Substitutions in a minibinder against a Mop domain-containing protein

The target is a Mop domain-containing protein, or possibly one domain of it: MLEARLWMKKSDKNFLGKGRIELLENIREFGSIHAAAKVMKMSYKAAWDSVDAMNNLSEIPLVLKTSGGKGGGGTIITPKGEEVIAAFHNLQAKHQQFLDLFANSDDLLTIVQTLSRLSLKLSARNQLIGTISAISEDAVNVAIELTIKAADKIYSSITKNSYQELGLHLGESAIAIIKASSVLLSKTKPTIACENLLKGTIIQILSDTSNTEVTLELESKSTITATIANDAFEPLHLKINEEAYAFFKASNVILGV

The starting design is a 63-residue minibinder: DKLTIVFEVIQYDGDKSRTTRLDIERTPQILTKTNSIIDSDGKLQAEEQIKFALDNMSDDDLN

This is the structural model for those sequences.
Amino acid sequence: MLEARLWMKKSDKNFLGKGRIELLENIREFGSIHAAAKVMKMSYKAAWDSVDAMNNLSEIPLVLKTSGGKGGGGTIITPKGEEVIAAFHNLQAKHQQFLDLFANSDDLLTIVQTLSRLSLKLSARNQLIGTISAISEDAVNVAIELTIKAADKIYSSITKNSYQELGLHLGESAIAIIKASSVLLSKTKPTIACENLLKGTIIQILSDTSNTEVTLELESKSTITATIANDAFEPLHLKINEEAYAFFKASNVILGV
Amino acid sequence: DKLTIVFEVIQYDGDKSRTTRLDIERTPQILTKTNSIIDSDGKLQAEEQIKFALDNMSDDDLN
């Protein structure tokens, strides 16, 4: 049997969850915190504390009291509150969609692996693990060189703020992630201003109606895949076992540690 | 400002349970993903964390 939970924290404090979203929805429907608490069978204090906590964590209050002045006041959900409710339901629907894919699996490892893939969106991406072998700082940006198995080199460009927050050091293990659609191919070595240029041998070509995926094996024995429109690929006349060059900008490389 | 989204999946097997937890934390510069496995006594059995620079990420990358 599986149970799934989803909630959000802000500044390390509980912000939103199923119960708090239901509280907001009941405040909207019944017009007061007291009435909402009664419907949900929770104490008025617990409901008030939840509303206060949510409001204090939000830049714009989610719930406001309306001043009636003549013995009439209510409680409303602000436009920000409506946005937050909608955003949580959207996230909940995506979470449920993934859980439905697991509905008949008893294998825990499969469940863990699928949850990991949900959070990363790994489809159609290259992931290359390497060692940080050079760091070059400029005024605004930092260029990071990764060496893959003592052979291929990949360059990423990130801001100085991100570099400082990551605390990168020479010799550390890191992962480079590059969308297959960001990888360009050339049959011959191009003369272009581009930071990443990798020579490889074509080991796979898979065509669809509009695009072709081409996989190169690099010197390091790692692979890199490019996704190219059929109209751009066909004139190259590339075949399996032929050499080709993959190239992409340093700004196309997502860096992880 | 730090925002964290938490996903938990709890698998029950008789009197015991196992919780698989994913924390996705975002600051202005860094996305941190933490996978945790927690037993029925609340003890952390395994944890894996990876940090990404938000530079070069598109909206499709950021769930």

The binder's first strand pairs backbone to backbone with the target's N-terminal strand, and its fourth strand pairs with target L255 and V257. Side chains of the first strand reach the target helix carrying L91, H95 and L99, while binder D55, N56 and S58 add hydrogen bonds from a loop. All structures and outcomes here come from computational predictions of the interface, and none is measured.

Substitutions are always in the binder, and each candidate is built on and compared with the reference, the best design so far.

1. Q11L with R21W scores below the starting design. Binder Q11 lies against target L2, and binder R21 against target W7, near the like charge of target K9. The candidate cannot be placed reliably on the target, so contacts do not explain the loss.

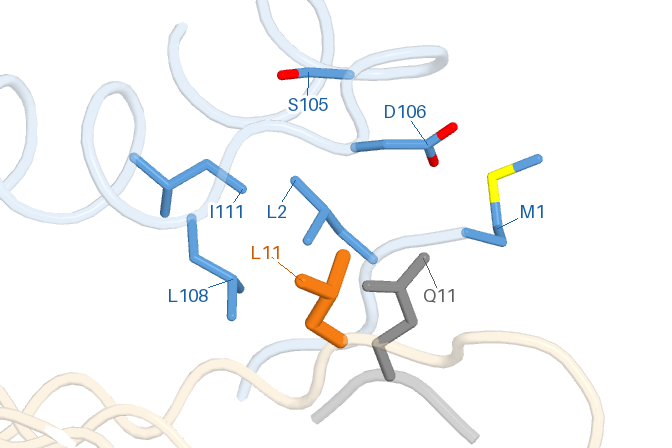
Q11L near target M1, L2 and D106, with the old side chain gray, the new one orange and target residues blue. Here and below, any dashes link polar atoms that lie close in one sampled model; a bond that most other predictions lack is treated as absent in the text.

2. V9L, N35A and K51R are predicted to improve binding, and this becomes the reference. Leucine keeps target L99 and also reaches target L2. Alanine settles against target V112, L115 and S116, where asparagine only grazes the last. Arginine retains the pairing with target V257 and adds a hydrogen bond to the backbone of target L166. Any of these could contribute.

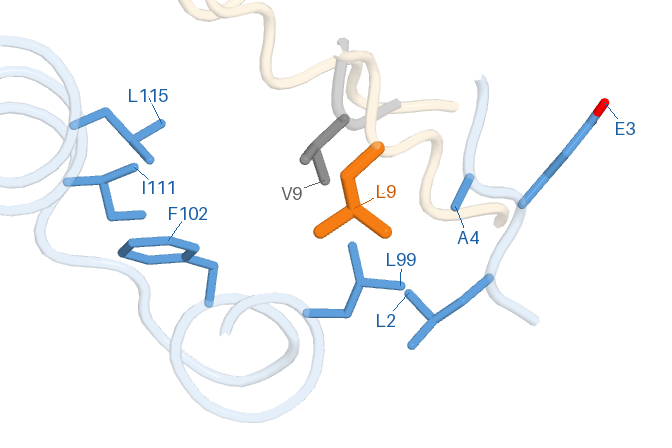
V9L among target L2, L99 and F102.

3. I5T alone scores above the reference and is carried forward. Both side chains touch target M8, and both are beta-branched, which suits a strand. Binder R18 gains a salt bridge to target D106, but the local contacts do not explain the improvement.

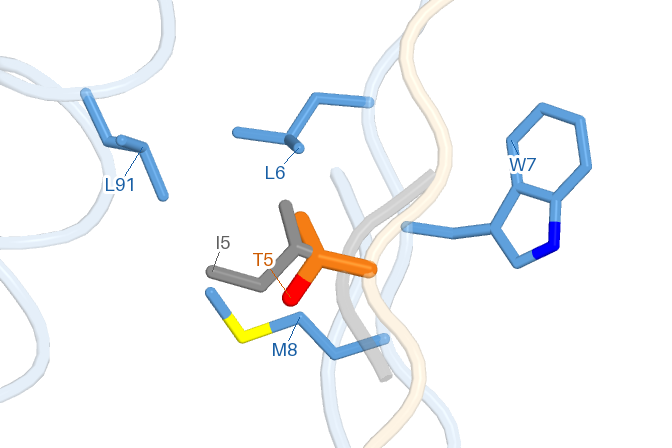
I5T beside target L6, M8 and L91.

4. With F7L, A46G and R51M, the binder is predicted to bind more weakly. Position 7 trades target L91 for F98, glycine gives up most of alanine's contact with target L108 and V112, and methionine loses the packing and hydrogen bond with target L166. These losses may outweigh new contacts nearby with target F98 and F102.

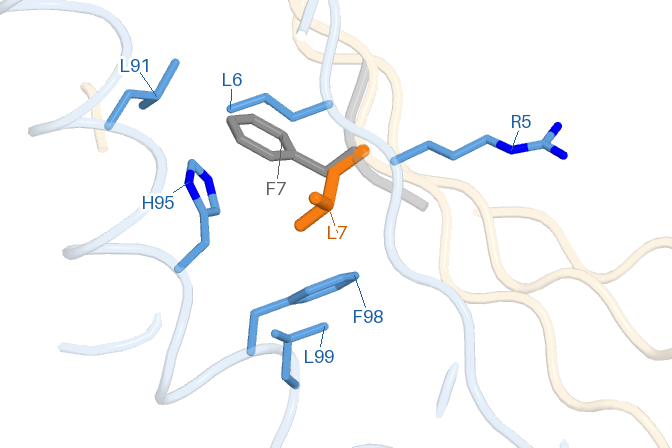
F7L among target L6, L91, H95 and F98.

5. L31W, F52Y and D61E leave predicted binding about the same. Tryptophan finds target L118, tyrosine adds hydrogen bonds to the backbone of target S116 and L118, and glutamate preserves the salt bridge to target R125. The added contacts bring no net benefit, so the reference stays.

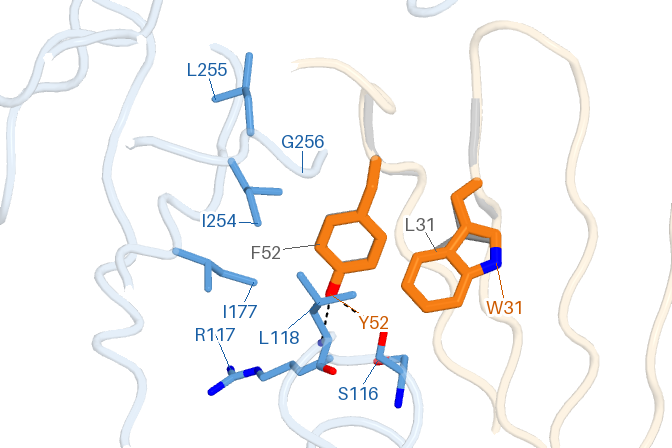
F52Y and L31W near target S116, L118 and I177.

6. The candidate with F7H and E48K is predicted to bind more tightly and becomes the reference. Histidine stays against target L6 and H95, exchanges target L91 for F98, and forms a hydrogen bond to target H95 that phenylalanine cannot. Lysine loses most of glutamate's contact with target V112, Q113 and S116. The hydrogen bond is a plausible cause, though neither substitution is tested alone.

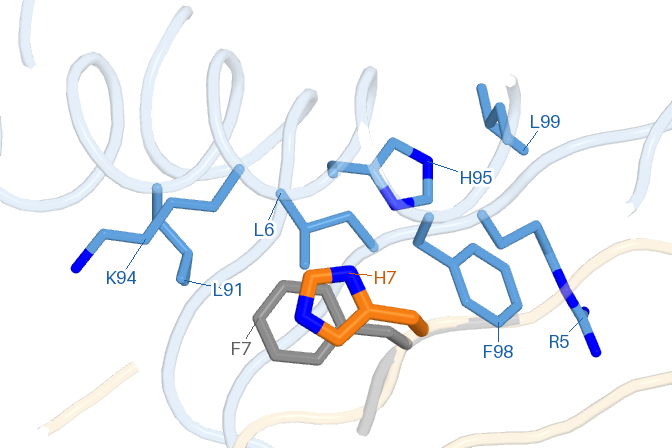
F7H beside target L6, H95 and F98.

7. R18Q, R21H and F52Q together score below the reference. Position 18 loses target I111, and position 52 loses target L122 and I177. Histidine removes a positive charge near target K9, but the lost hydrophobic packing probably matters more.

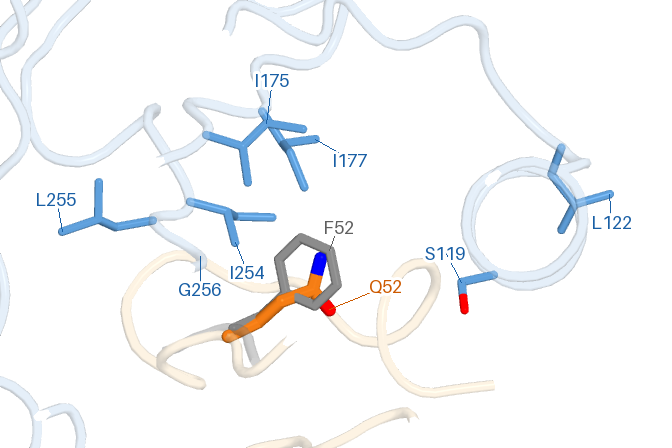
F52Q near target L122, I177 and G256.

8. E8F, I30Y and I50V are predicted to impair binding severely. Binder E8 holds target R5 through both a backbone hydrogen bond and a salt bridge, whereas phenylalanine sits among target L6, H95, L115 and L118. The pose shifts, and binder K2 loses target S11 and D12. Tyrosine only brushes target E165 and L166, while valine moves from target S119 to I175, G256 and V257. A hydrophobic residue at position 8 may pull the strand out of register.

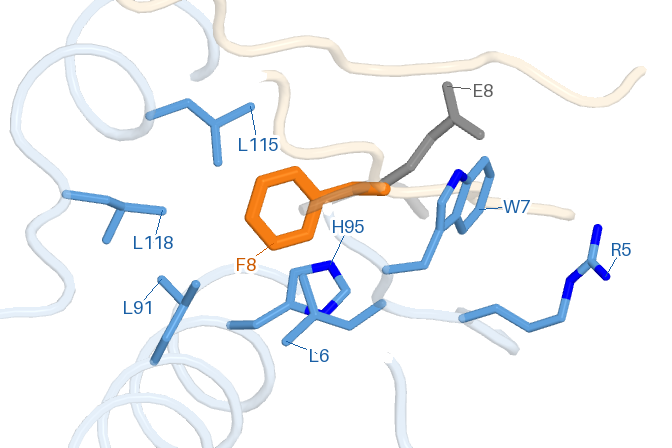
E8F with target R5, L6, H95 and L115.

9. T20I, I30V and S58D score level with the reference and are not kept. Isoleucine extends threonine's contact with target F98 and F102 to I111 and L115. Valine keeps target E165 and L166, and aspartate turns a hydrogen bond with target K179 into a salt bridge. The chemistry looks compatible but yields no net gain.

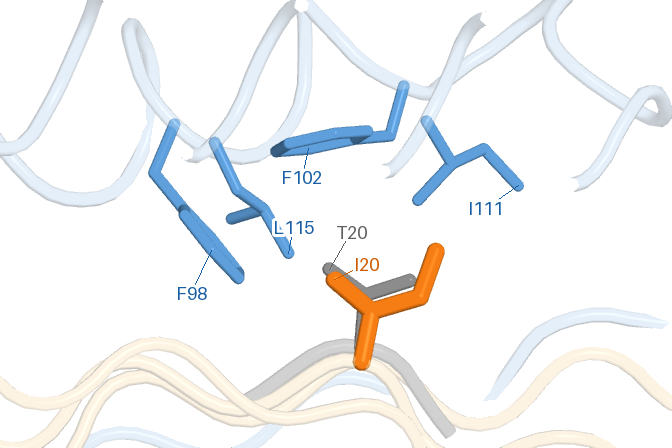
T20I among target F98, F102, I111 and L115.

10. Combining E8A, Q11N and I30F puts the candidate far below the reference. Alanine leaves target R5 and W7 for H95, and asparagine pairs with target E3 instead of touching target L2 and A103. Phenylalanine retains target E165 and L166. Binder L3 and T5 take over the backbone partners of binder K2 and T4, suggesting that the strand slips by one residue.

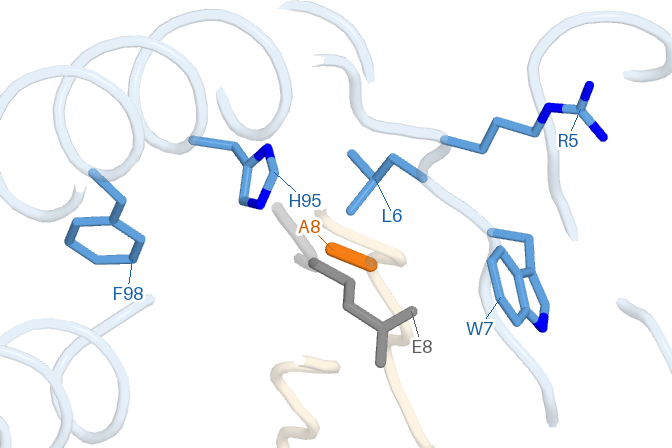
E8A near target R5, W7 and H95.

11. With L3M, E8M and S36A, predicted binding is much weaker. Position 3 loses target M8 and K10, while position 36 remains marginal. Position 8 again abandons target R5, now for target L6, H95 and F98, and the pose shifts. Large, small and flexible replacements of binder E8 all accompany this disruption, which implicates the lost glutamate without isolating it.

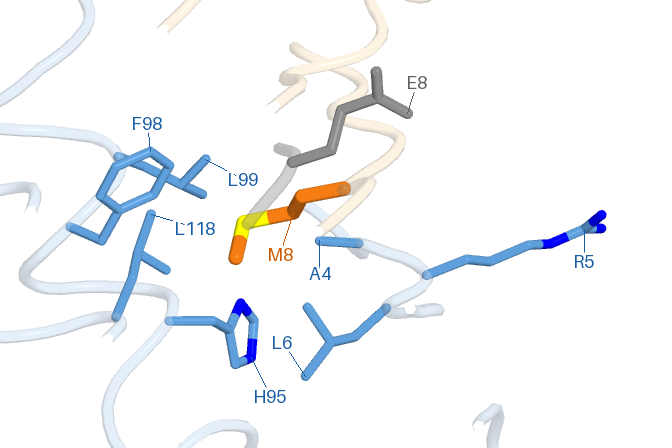
E8M with target R5, L6, H95 and F98.

12. D13K with T20I makes no appreciable difference to predicted binding, and neither is retained. Lysine forms a salt bridge to target D106 where aspartate has no steady partner, and isoleucine again adds target I111 and L115. The contacts do not show why this fails to help.

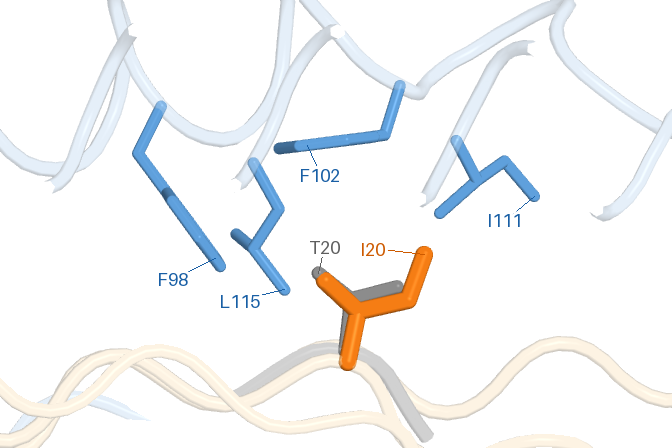
T20I facing target F98, F102, I111 and L115.

13. L22E alone scores far below the reference. Leucine rests against target F98 and L118, whereas glutamate only skims target L115 and S119. The pose shifts, and binder K2 loses target S11 and D12. The likely cause is the cost of burying a charge in a hydrophobic patch.

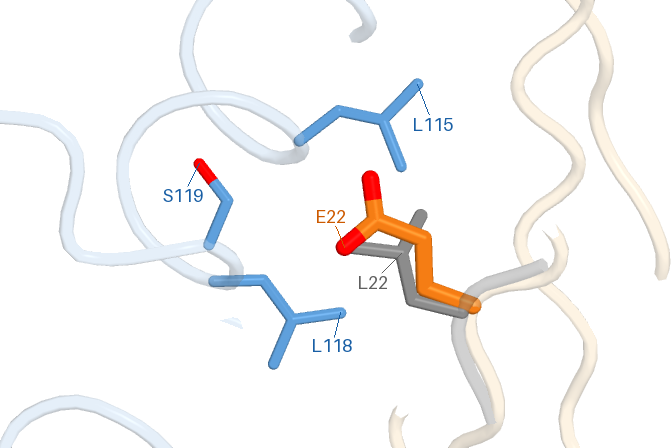
L22E near target L115, L118 and S119, with the old binder laid onto the new pose.

14. D13K by itself scores about the same as the reference, which stays. The new salt bridge to target D106 appears again, but it may barely repay the cost of displacing water from the two charges.

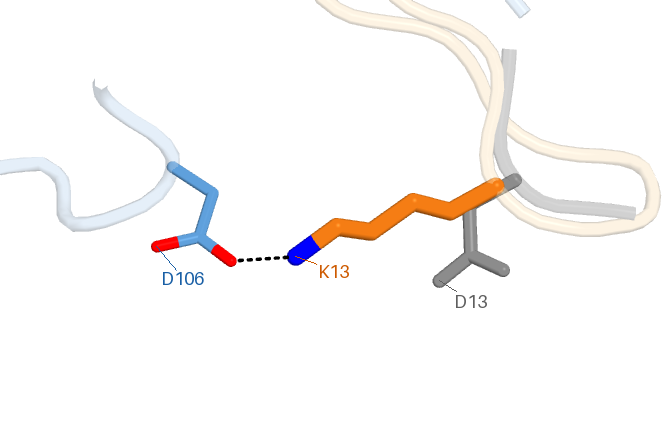
D13K beside target D106.

15. T20I and L44V leave predicted binding essentially unchanged and are set aside. Neither side chain at position 44 holds a steady target contact. Isoleucine gains target I111 and L115, but binder R18 loses target I111 and binder L22 loses target L118, so the packing may simply be redistributed.

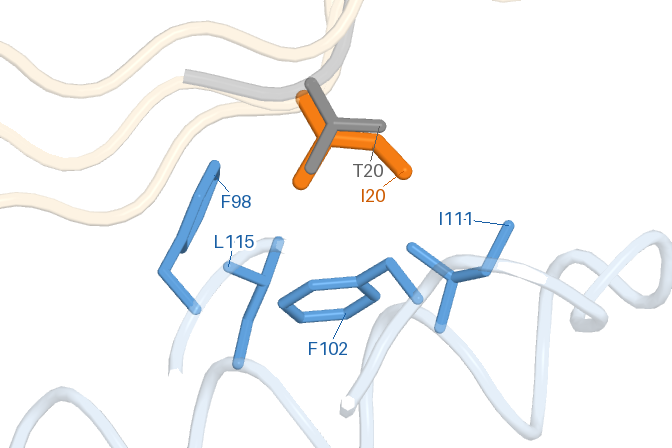
T20I against target F98, F102, I111 and L115.

16. I37V roughly ties with the reference and is not adopted. Valine keeps target L108 but loses target I111, V112 and L115, suggesting that isoleucine's extra reach is dispensable.

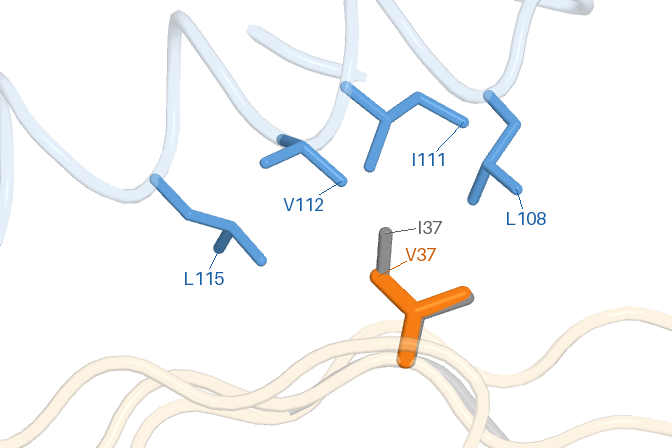
I37V near target L108, I111, V112 and L115.

17. T5L, R21M and R51I are predicted to impair binding greatly. Leucine adds target L6 to its contact with target L91, and methionine removes the charge near target K9 while scarcely reaching target W7. Isoleucine still touches target L166 but cannot make arginine's hydrogen bond to it. Binder H7 and L9 also lose target F98. These losses may contribute, but no single substitution can be blamed.

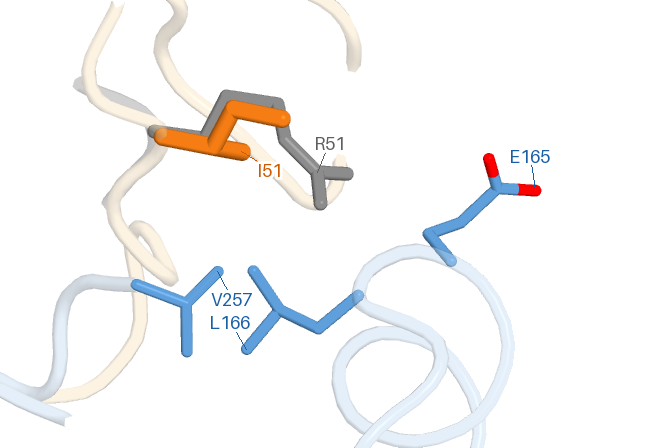
R51I beside target E165, L166 and V257.

The best design is candidate 6, which carries I5T, F7H, V9L, N35A, E48K and K51R. It scores far above the start and has a confidently predicted interface.

Its sequence is: DKLTTVHELIQYDGDKSRTTRLDIERTPQILTKTASIIDSDGKLQAEKQIRFALDNMSDDDLN

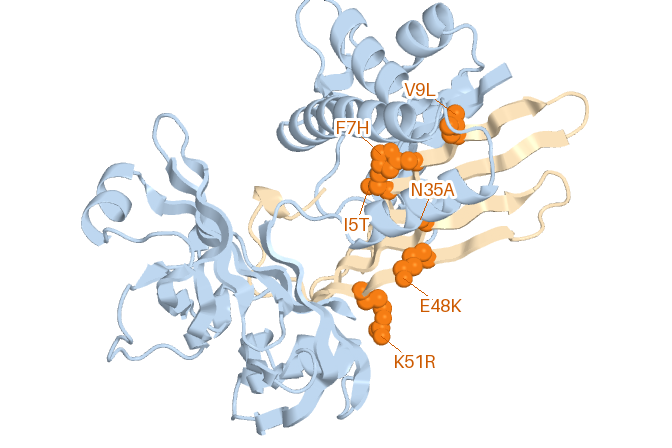
The final complex, with the target pale blue, the binder pale orange and side chains that differ from the start as orange spheres.

The predictions favor a binder that pairs with both terminal strands of the target and covers the hydrophobic helical surface around target F98. On the first strand, they favor threonine at position 5 and, less certainly, histidine at 7 to bond with target H95 and leucine at 9 for packing. Glutamate at 8, opposite target R5, appears to hold the register. Leucine at 22 suits target F98 and L118. On the fourth strand, the combined substitutions point to arginine at 51, which reaches the backbone of target L166, and an aromatic ring at 52 against target I177.

The predictions disfavor a negative charge at binder position 22, and probably nonpolar replacements at 8 or 51. Extra contacts from positions 13, 20 and 31 bring no evident gain, so preserving the strand pairing and the central hydrophobic packing comes first.